# Nanobody edits against a Brevundimonas RelE/ParE family toxin

The starting design is a nanobody (VHH) modelled against a mostly helical face of a type II toxin-antitoxin system RelE/ParE family toxin from Brevundimonas, possibly one domain of the protein. Structures and binding outcomes here all come from computation, with nothing measured.

Target sequence: MTRVIWSAGARAELKKAYDYIAVENPAAAERTVARIEAAAEFVARRNIGRIGRRRGTFEKSVIGTRYILIYTRDEGLGETRIVTVLHSSRDYGR

Starting nanobody: EVQLVESGGGVVQPGGSLRLSCVASRITFGNSARAWYRQTPGNQRDWLATIFRSGLLVYADSVKGRFTVSRDNAKNTVYLQMNSLRPEDTALYYCRDPLNGYWGQGTLVTVSS

Numbering is sequential along each chain rather than by an antibody scheme. In the binder's CDR2, Phe52 lies against target Tyr18, Glu30, Val33 and Glu37, with Leu56 and Val58 nearby. Binder Arg53 and Ser54 hydrogen-bond to target Glu37. Target Glu30 takes hydrogen bonds from binder Tyr37 and Thr50 and forms a salt bridge with Arg96 of CDR3.

Each candidate is made from, and compared with, the best design so far, called the reference.

## Alanine 33 to proline, valine 58 to serine, proline 98 to alanine

With Pro33, Ser58 and Ala98, the binder is less likely to bind, by the model. No reliable pose emerges. Previously, Ala33 grazed target Ala34, Val58 met Tyr18 and Pro98 met Glu30. Moving prolines may disturb the loops, and serine offers little nonpolar surface, but the effects cannot be separated.

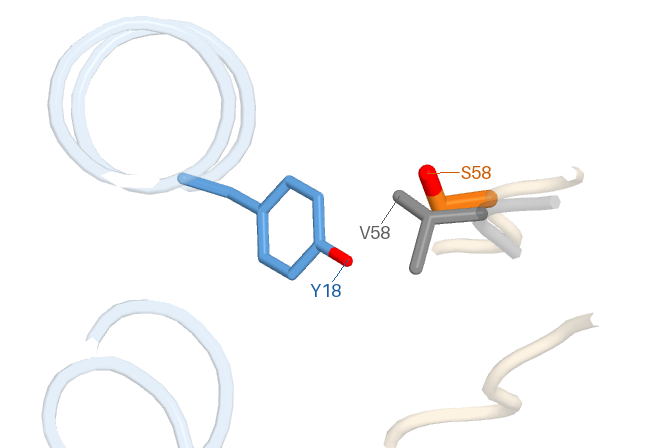
Valine 58 to serine beside target Tyr18, with the old side chain gray, the new one orange and target residues blue. Throughout, dashed lines are the polar contacts of just the one model drawn; some don't hold up in repeat predictions, and the text doesn't count them.

## Threonine 50 to serine, leucine 56 to histidine

Predicted affinity falls with Ser50 and His56 in CDR2. The model cannot place this candidate with confidence. Serine retains the hydroxyl that Thr50 offered target Glu30 but lacks its methyl group, while histidine is more polar than the leucine that covered target Leu14 and Lys15. Either could be responsible.

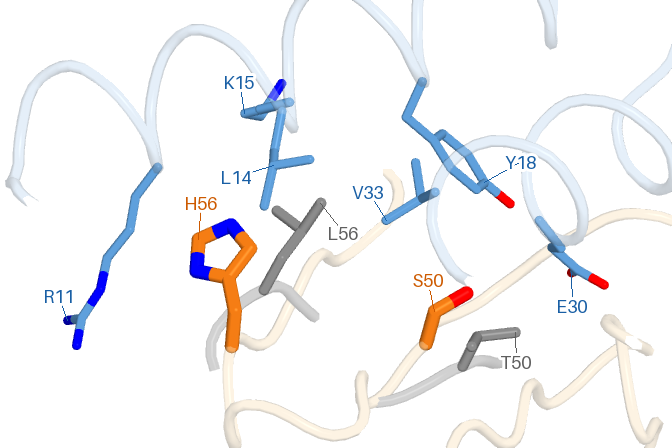
Threonine 50 to serine and leucine 56 to histidine, with target Leu14, Lys15, Tyr18 and Glu30.

## Serine 54 to isoleucine, valine 58 to methionine

Ile54 and Met58 greatly improve the modelled interface, and this candidate becomes the reference. Position 54 gives up its side-chain hydrogen bond to target Glu37 but keeps the backbone bond. It still touches Trp6, now reaches Arg11 and Leu14, and adds a backbone bond to Arg11. Met58 extends from target Tyr18 to Lys15. Burying more nonpolar surface plausibly explains the gain, though either edit could supply it.

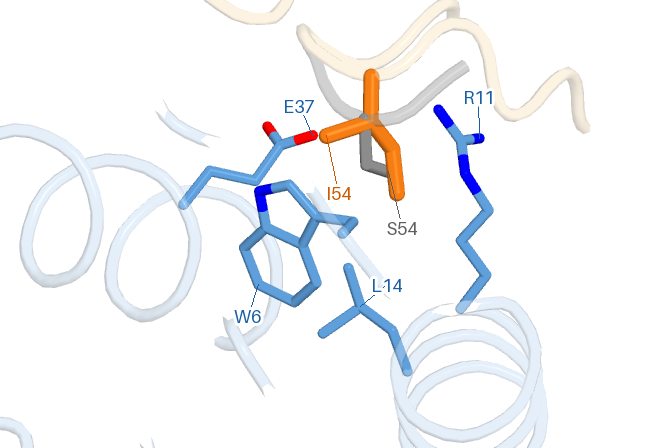
Serine 54 to isoleucine among target Trp6, Arg11, Leu14 and Glu37.

## Leucine 56 to methionine

Met56 raises predicted affinity and is carried forward. Like the leucine, it rests on target Lys15, while binder Leu99 newly meets target Ala38. A flexible, unbranched chain may settle better along the lysine, but the contacts give no clear explanation.

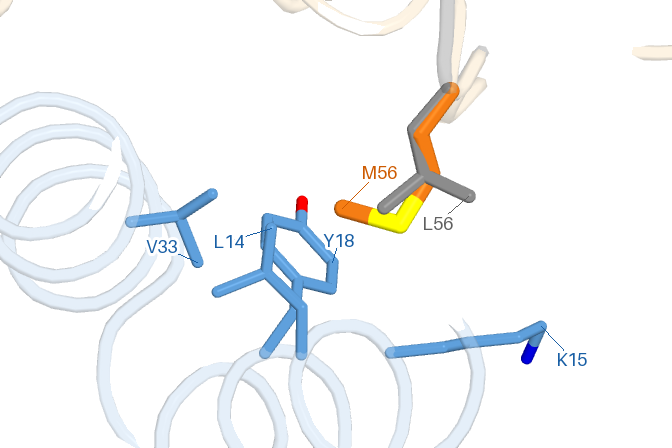
Leucine 56 to methionine near target Leu14, Lys15, Tyr18 and Val33.

## Arginine 53 to alanine, methionine 58 to alanine, asparagine 100 to tyrosine

The modelled interface deteriorates with Ala53, Ala58 and Tyr100. Position 53 keeps its hold on target Glu37 but loses a salt bridge to Glu41. Ala58 still touches target Tyr18, as Met56 now does, but falls short of Lys15. Neither residue at CDR3 position 100 makes lasting contact. The lost charge pair is one possible cause.

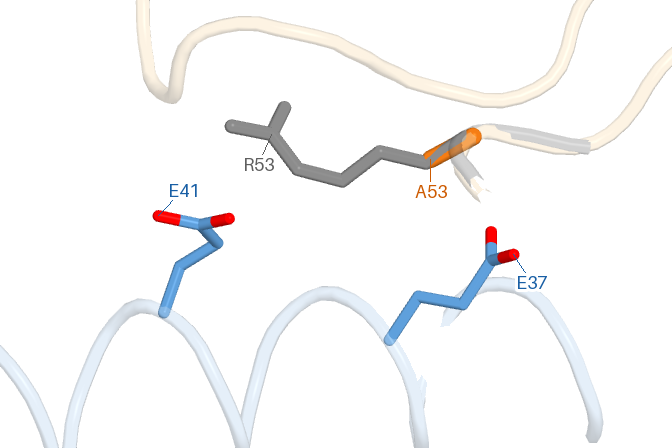
Arginine 53 to alanine beside target Glu37 and Glu41.

## Threonine 50 to valine, phenylalanine 52 to tryptophan

Val50 with Trp52 makes binding much less likely, by the model. Valine has threonine's shape without the hydroxyl, and it loses the hydrogen bond and packing with target Glu30, gaining nothing in return. Trp52 keeps the phenylalanine's partners and adds target Ala34. The lost bond or the bulkier ring could account for the decline.

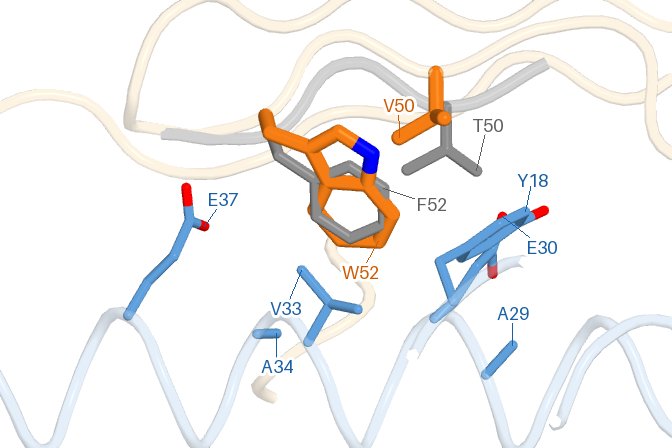
Threonine 50 to valine and phenylalanine 52 to tryptophan, with target Tyr18, Glu30, Val33, Ala34 and Glu37.

## Alanine 35 to serine, threonine 50 to arginine, methionine 56 to tyrosine

Predicted affinity drops sharply with Ser35, Arg50 and Tyr56. No dependable pose remains. Binder Ala35 and Thr50 lay by target Glu30, and Met56 on Lys15. Arginine could in principle pair with the glutamate, but its long, charged chain may fit poorly here, as may the rigid tyrosine.

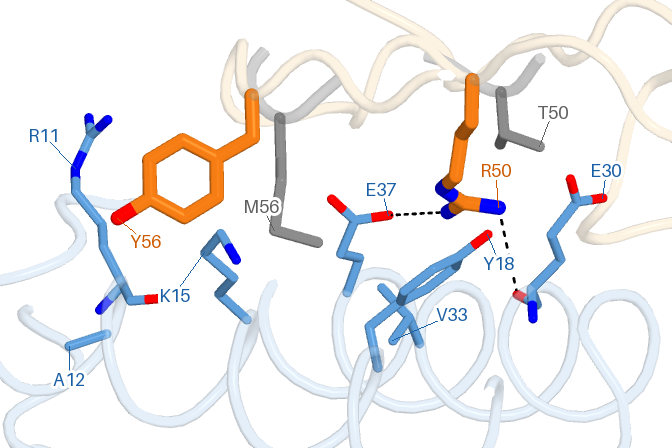
Threonine 50 to arginine and methionine 56 to tyrosine, with target residues including Lys15, Tyr18 and Glu30.

## Methionine 58 to valine

Restoring Val58 leaves predicted affinity essentially unchanged, and the reference keeps methionine. Valine touches target Tyr18 but not Lys15, and binder Leu99 loses target Ala38. Those contacts therefore seem dispensable, which points to Ile54 as the main source of the earlier joint gain.

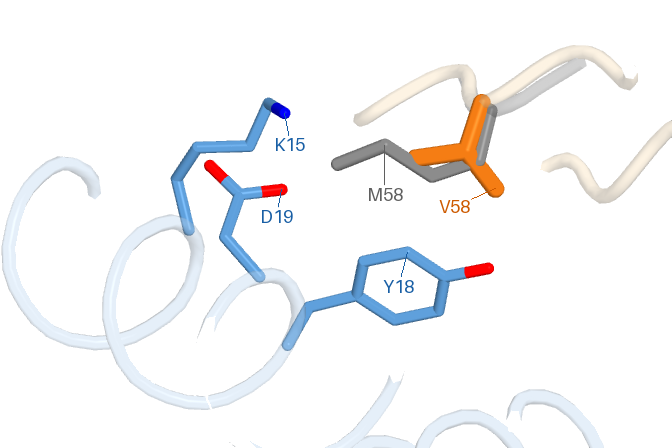
Methionine 58 to valine near target Lys15, Tyr18 and Asp19.

## Arginine 53 to tyrosine

With Tyr53, the candidate is less likely to bind, by the model. The backbone bond to target Glu37 survives, but packing against Glu37 and Glu41 goes, along with the Glu41 salt bridge. Binder Leu99 also leaves target Ala38. A neutral ring appears to suit this acidic patch less well than arginine.

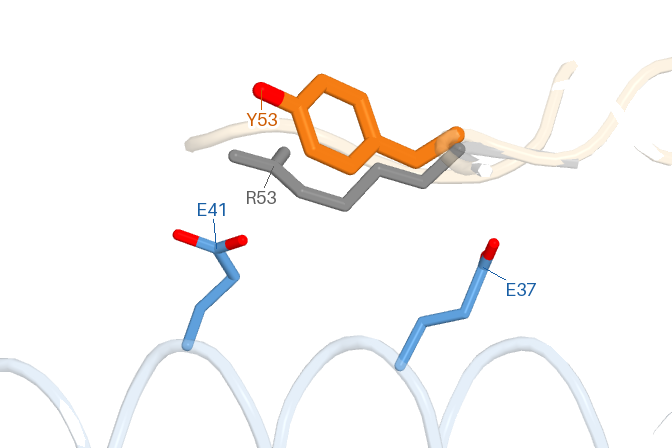
Arginine 53 to tyrosine beside target Glu37 and Glu41.

## Threonine 50 to phenylalanine, arginine 53 to alanine, methionine 58 to alanine

Together, Phe50, Ala53 and Ala58 improve the modelled interface, giving a new reference. Phe50 trades the hydrogen bond to target Glu30 for packing across Tyr18, Glu30 and Val33. Binder Phe52 shifts from the glutamates toward target Leu14 and Lys15, and binder Ala35 closes on Glu30. The alanines again give up target Glu41 and Lys15. Since both appeared in a poorer candidate, the new ring is the likeliest source of the gain.

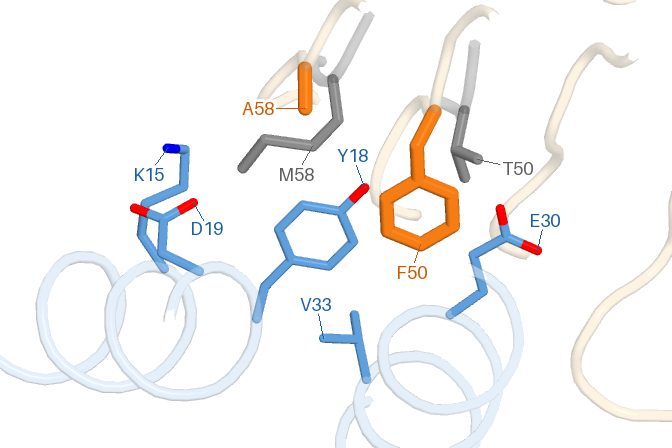
Threonine 50 to phenylalanine and methionine 58 to alanine, with target Lys15, Tyr18, Asp19, Glu30 and Val33.

## Isoleucine 54 to valine, proline 98 to leucine, leucine 99 to tyrosine

Val54, Leu98 and Tyr99 bring a steep fall in predicted affinity. The model finds no convincing pose. Valine may underfill the site by target Trp6, Arg11 and Leu14. In CDR3, larger residues replace Pro98 on target Glu30 and Leu99 on Ala34, Arg35 and Ala38, possibly crowding the helix.

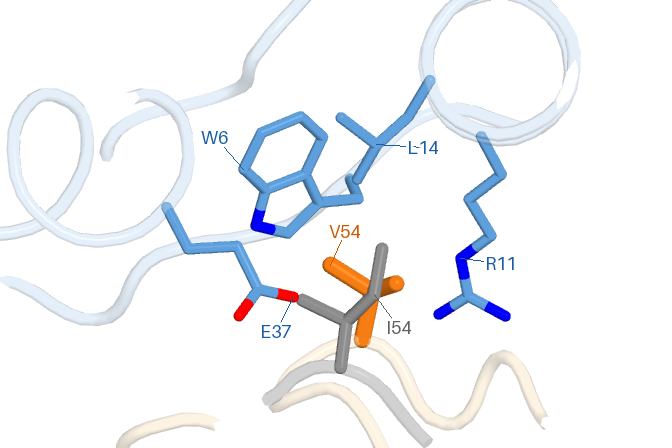
Isoleucine 54 to valine among target Trp6, Arg11, Leu14 and Glu37.

## Phenylalanine 29 to tyrosine, phenylalanine 52 to leucine, proline 98 to tryptophan

The modelled interface deteriorates markedly with Tyr29, Leu52 and Trp98. In CDR1, Tyr29 adds target Phe42 to its Arg45 contact. Trp98 hydrogen-bonds to target Glu30 and reaches Arg31 and Ala34. However, Leu52 exchanges target Lys15 and Tyr18 for Glu37, and binder Ala35 and Tyr37 lose Glu30. The added contacts apparently cannot offset a disturbed centre.

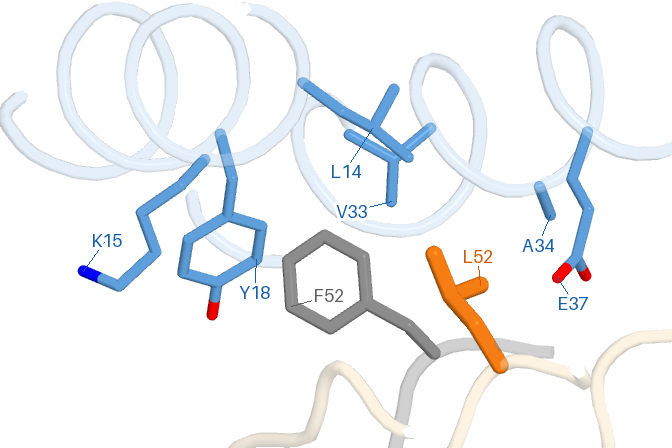
Phenylalanine 52 to leucine amid target Leu14, Lys15, Tyr18, Val33, Ala34 and Glu37.

## Serine 32 to arginine, phenylalanine 50 to threonine, isoleucine 54 to threonine

Carrying Arg32, Thr50 and Thr54, this candidate is far less likely to bind, by the model. CDR1 position 32 has no stable target contact before or after. Thr50 regains the Glu30 hydrogen bond but abandons target Tyr18 and Val33. Thr54 adds a bond to target Glu37 but stops packing on Arg11. The polar bonds seem a poor exchange for nonpolar cover.

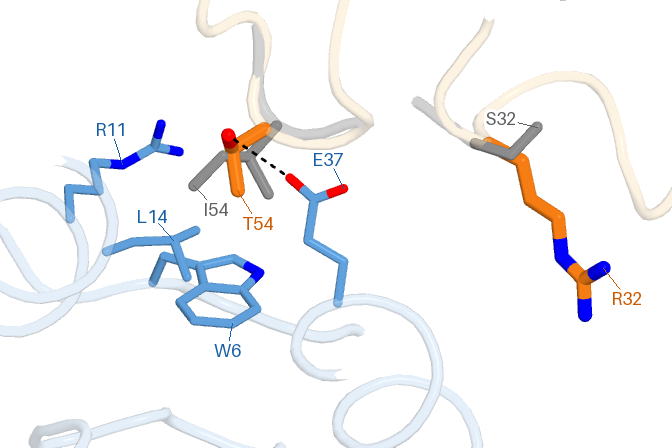
Serine 32 to arginine and isoleucine 54 to threonine, with target Trp6, Arg11, Leu14 and Glu37.

## Phenylalanine 29 to tyrosine, phenylalanine 52 to arginine, leucine 99 to serine

Tyr29, Arg52 and Ser99 lower predicted affinity substantially. No pose is well supported. Arginine introduces charge where Phe52 met target Leu14, Lys15, Tyr18 and Val33. Serine removes the leucine that covered target Ala34, Arg35 and Ala38, and Tyr29 alters the ring beside Arg45. Their individual costs are unknown.

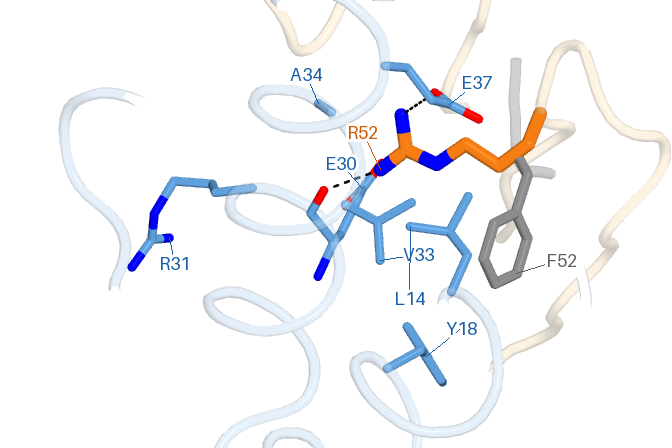
Phenylalanine 52 to arginine, with target residues including Leu14, Tyr18, Glu30 and Val33.

## Phenylalanine 50 to threonine, isoleucine 54 to threonine

With just Thr50 and Thr54, the modelled interface again deteriorates severely. The threonines bond to target Glu30 and Glu37 as before, with the same loss of packing, and binder Trp47 leaves target Pro26. The decline thus does not require Arg32.

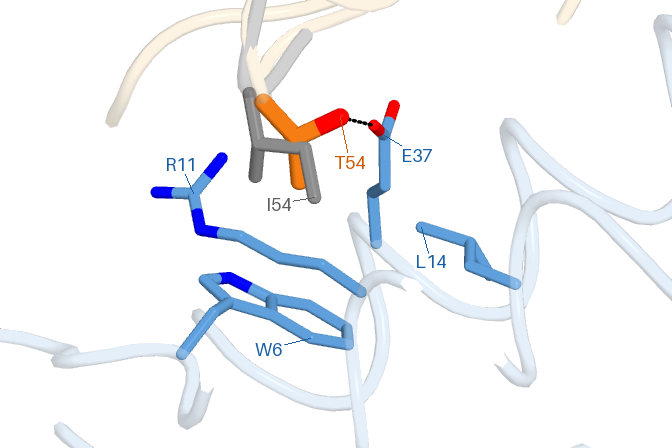
Isoleucine 54 to threonine beside target Trp6, Arg11, Leu14 and Glu37.

## Phenylalanine 50 to threonine

Thr50 alone causes a large fall in predicted affinity. Its hydrogen bond to target Glu30 returns, but Tyr18 and Val33 lose the ring. Binder Phe52 slips from target Leu14 back toward the glutamates, and binder Ala35 and Tyr37 no longer pack on Glu30. This isolates the value of Phe50, which probably both fills space and positions its neighbours. The separate effect of Thr54 remains unresolved.

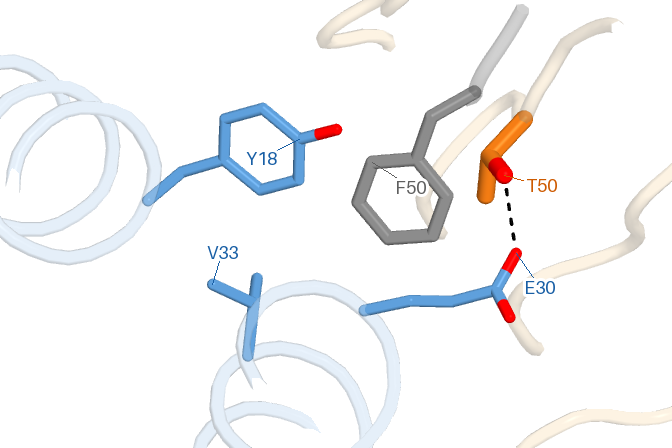
Phenylalanine 50 to threonine against target Tyr18, Glu30 and Val33.

## The resulting design

The best design overall carries Phe50, Ala53, Ile54, Met56 and Ala58, all in CDR2. Its modelled interface is confident, and its predicted affinity is far above that of the start.

Final nanobody: EVQLVESGGGVVQPGGSLRLSCVASRITFGNSARAWYRQTPGNQRDWLAFIFAIGMLAYADSVKGRFTVSRDNAKNTVYLQMNSLRPEDTALYYCRDPLNGYWGQGTLVTVSS

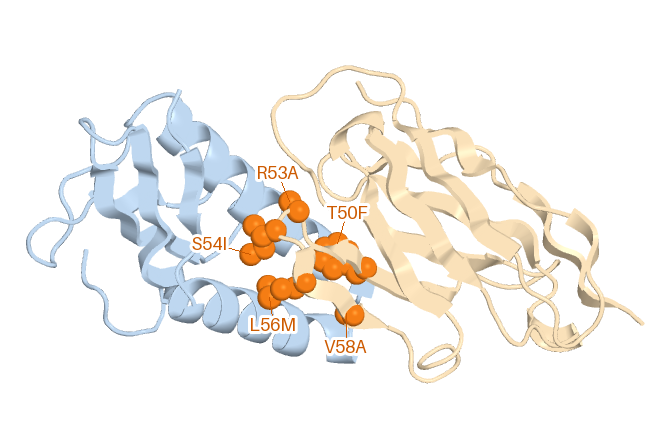
The whole final complex, with the target pale blue, the binder pale orange and side chains that differ from the start as orange spheres.

## What the predictions favor

The predictions favor nonpolar CDR2 side chains across the target's helices. The clearest preference is for phenylalanine at binder position 50, against target Tyr18, Glu30 and Val33. Phe52 sits alongside, Ile54 covers target Trp6, Arg11 and Leu14, and methionine is preferred to leucine at 56. Position 58 tolerates smaller nonpolar residues. Arginine outperforms tyrosine at 53, although alanine is accommodated alongside Phe50.

The best design also keeps polar anchors: binder Tyr37, Trp47 and Arg96 engage target Glu30, and the CDR2 backbone bonds to Arg11 and Glu37. In CDR3, Pro98 and Leu99 lie along the Glu30 helix.

The predictions disfavor trading the ring at 50 for a hydrogen bond. Replacing Phe52, Pro98 or Leu99, or shrinking Ile54, also warrants caution, although those edits fare poorly in combinations and none is tested alone.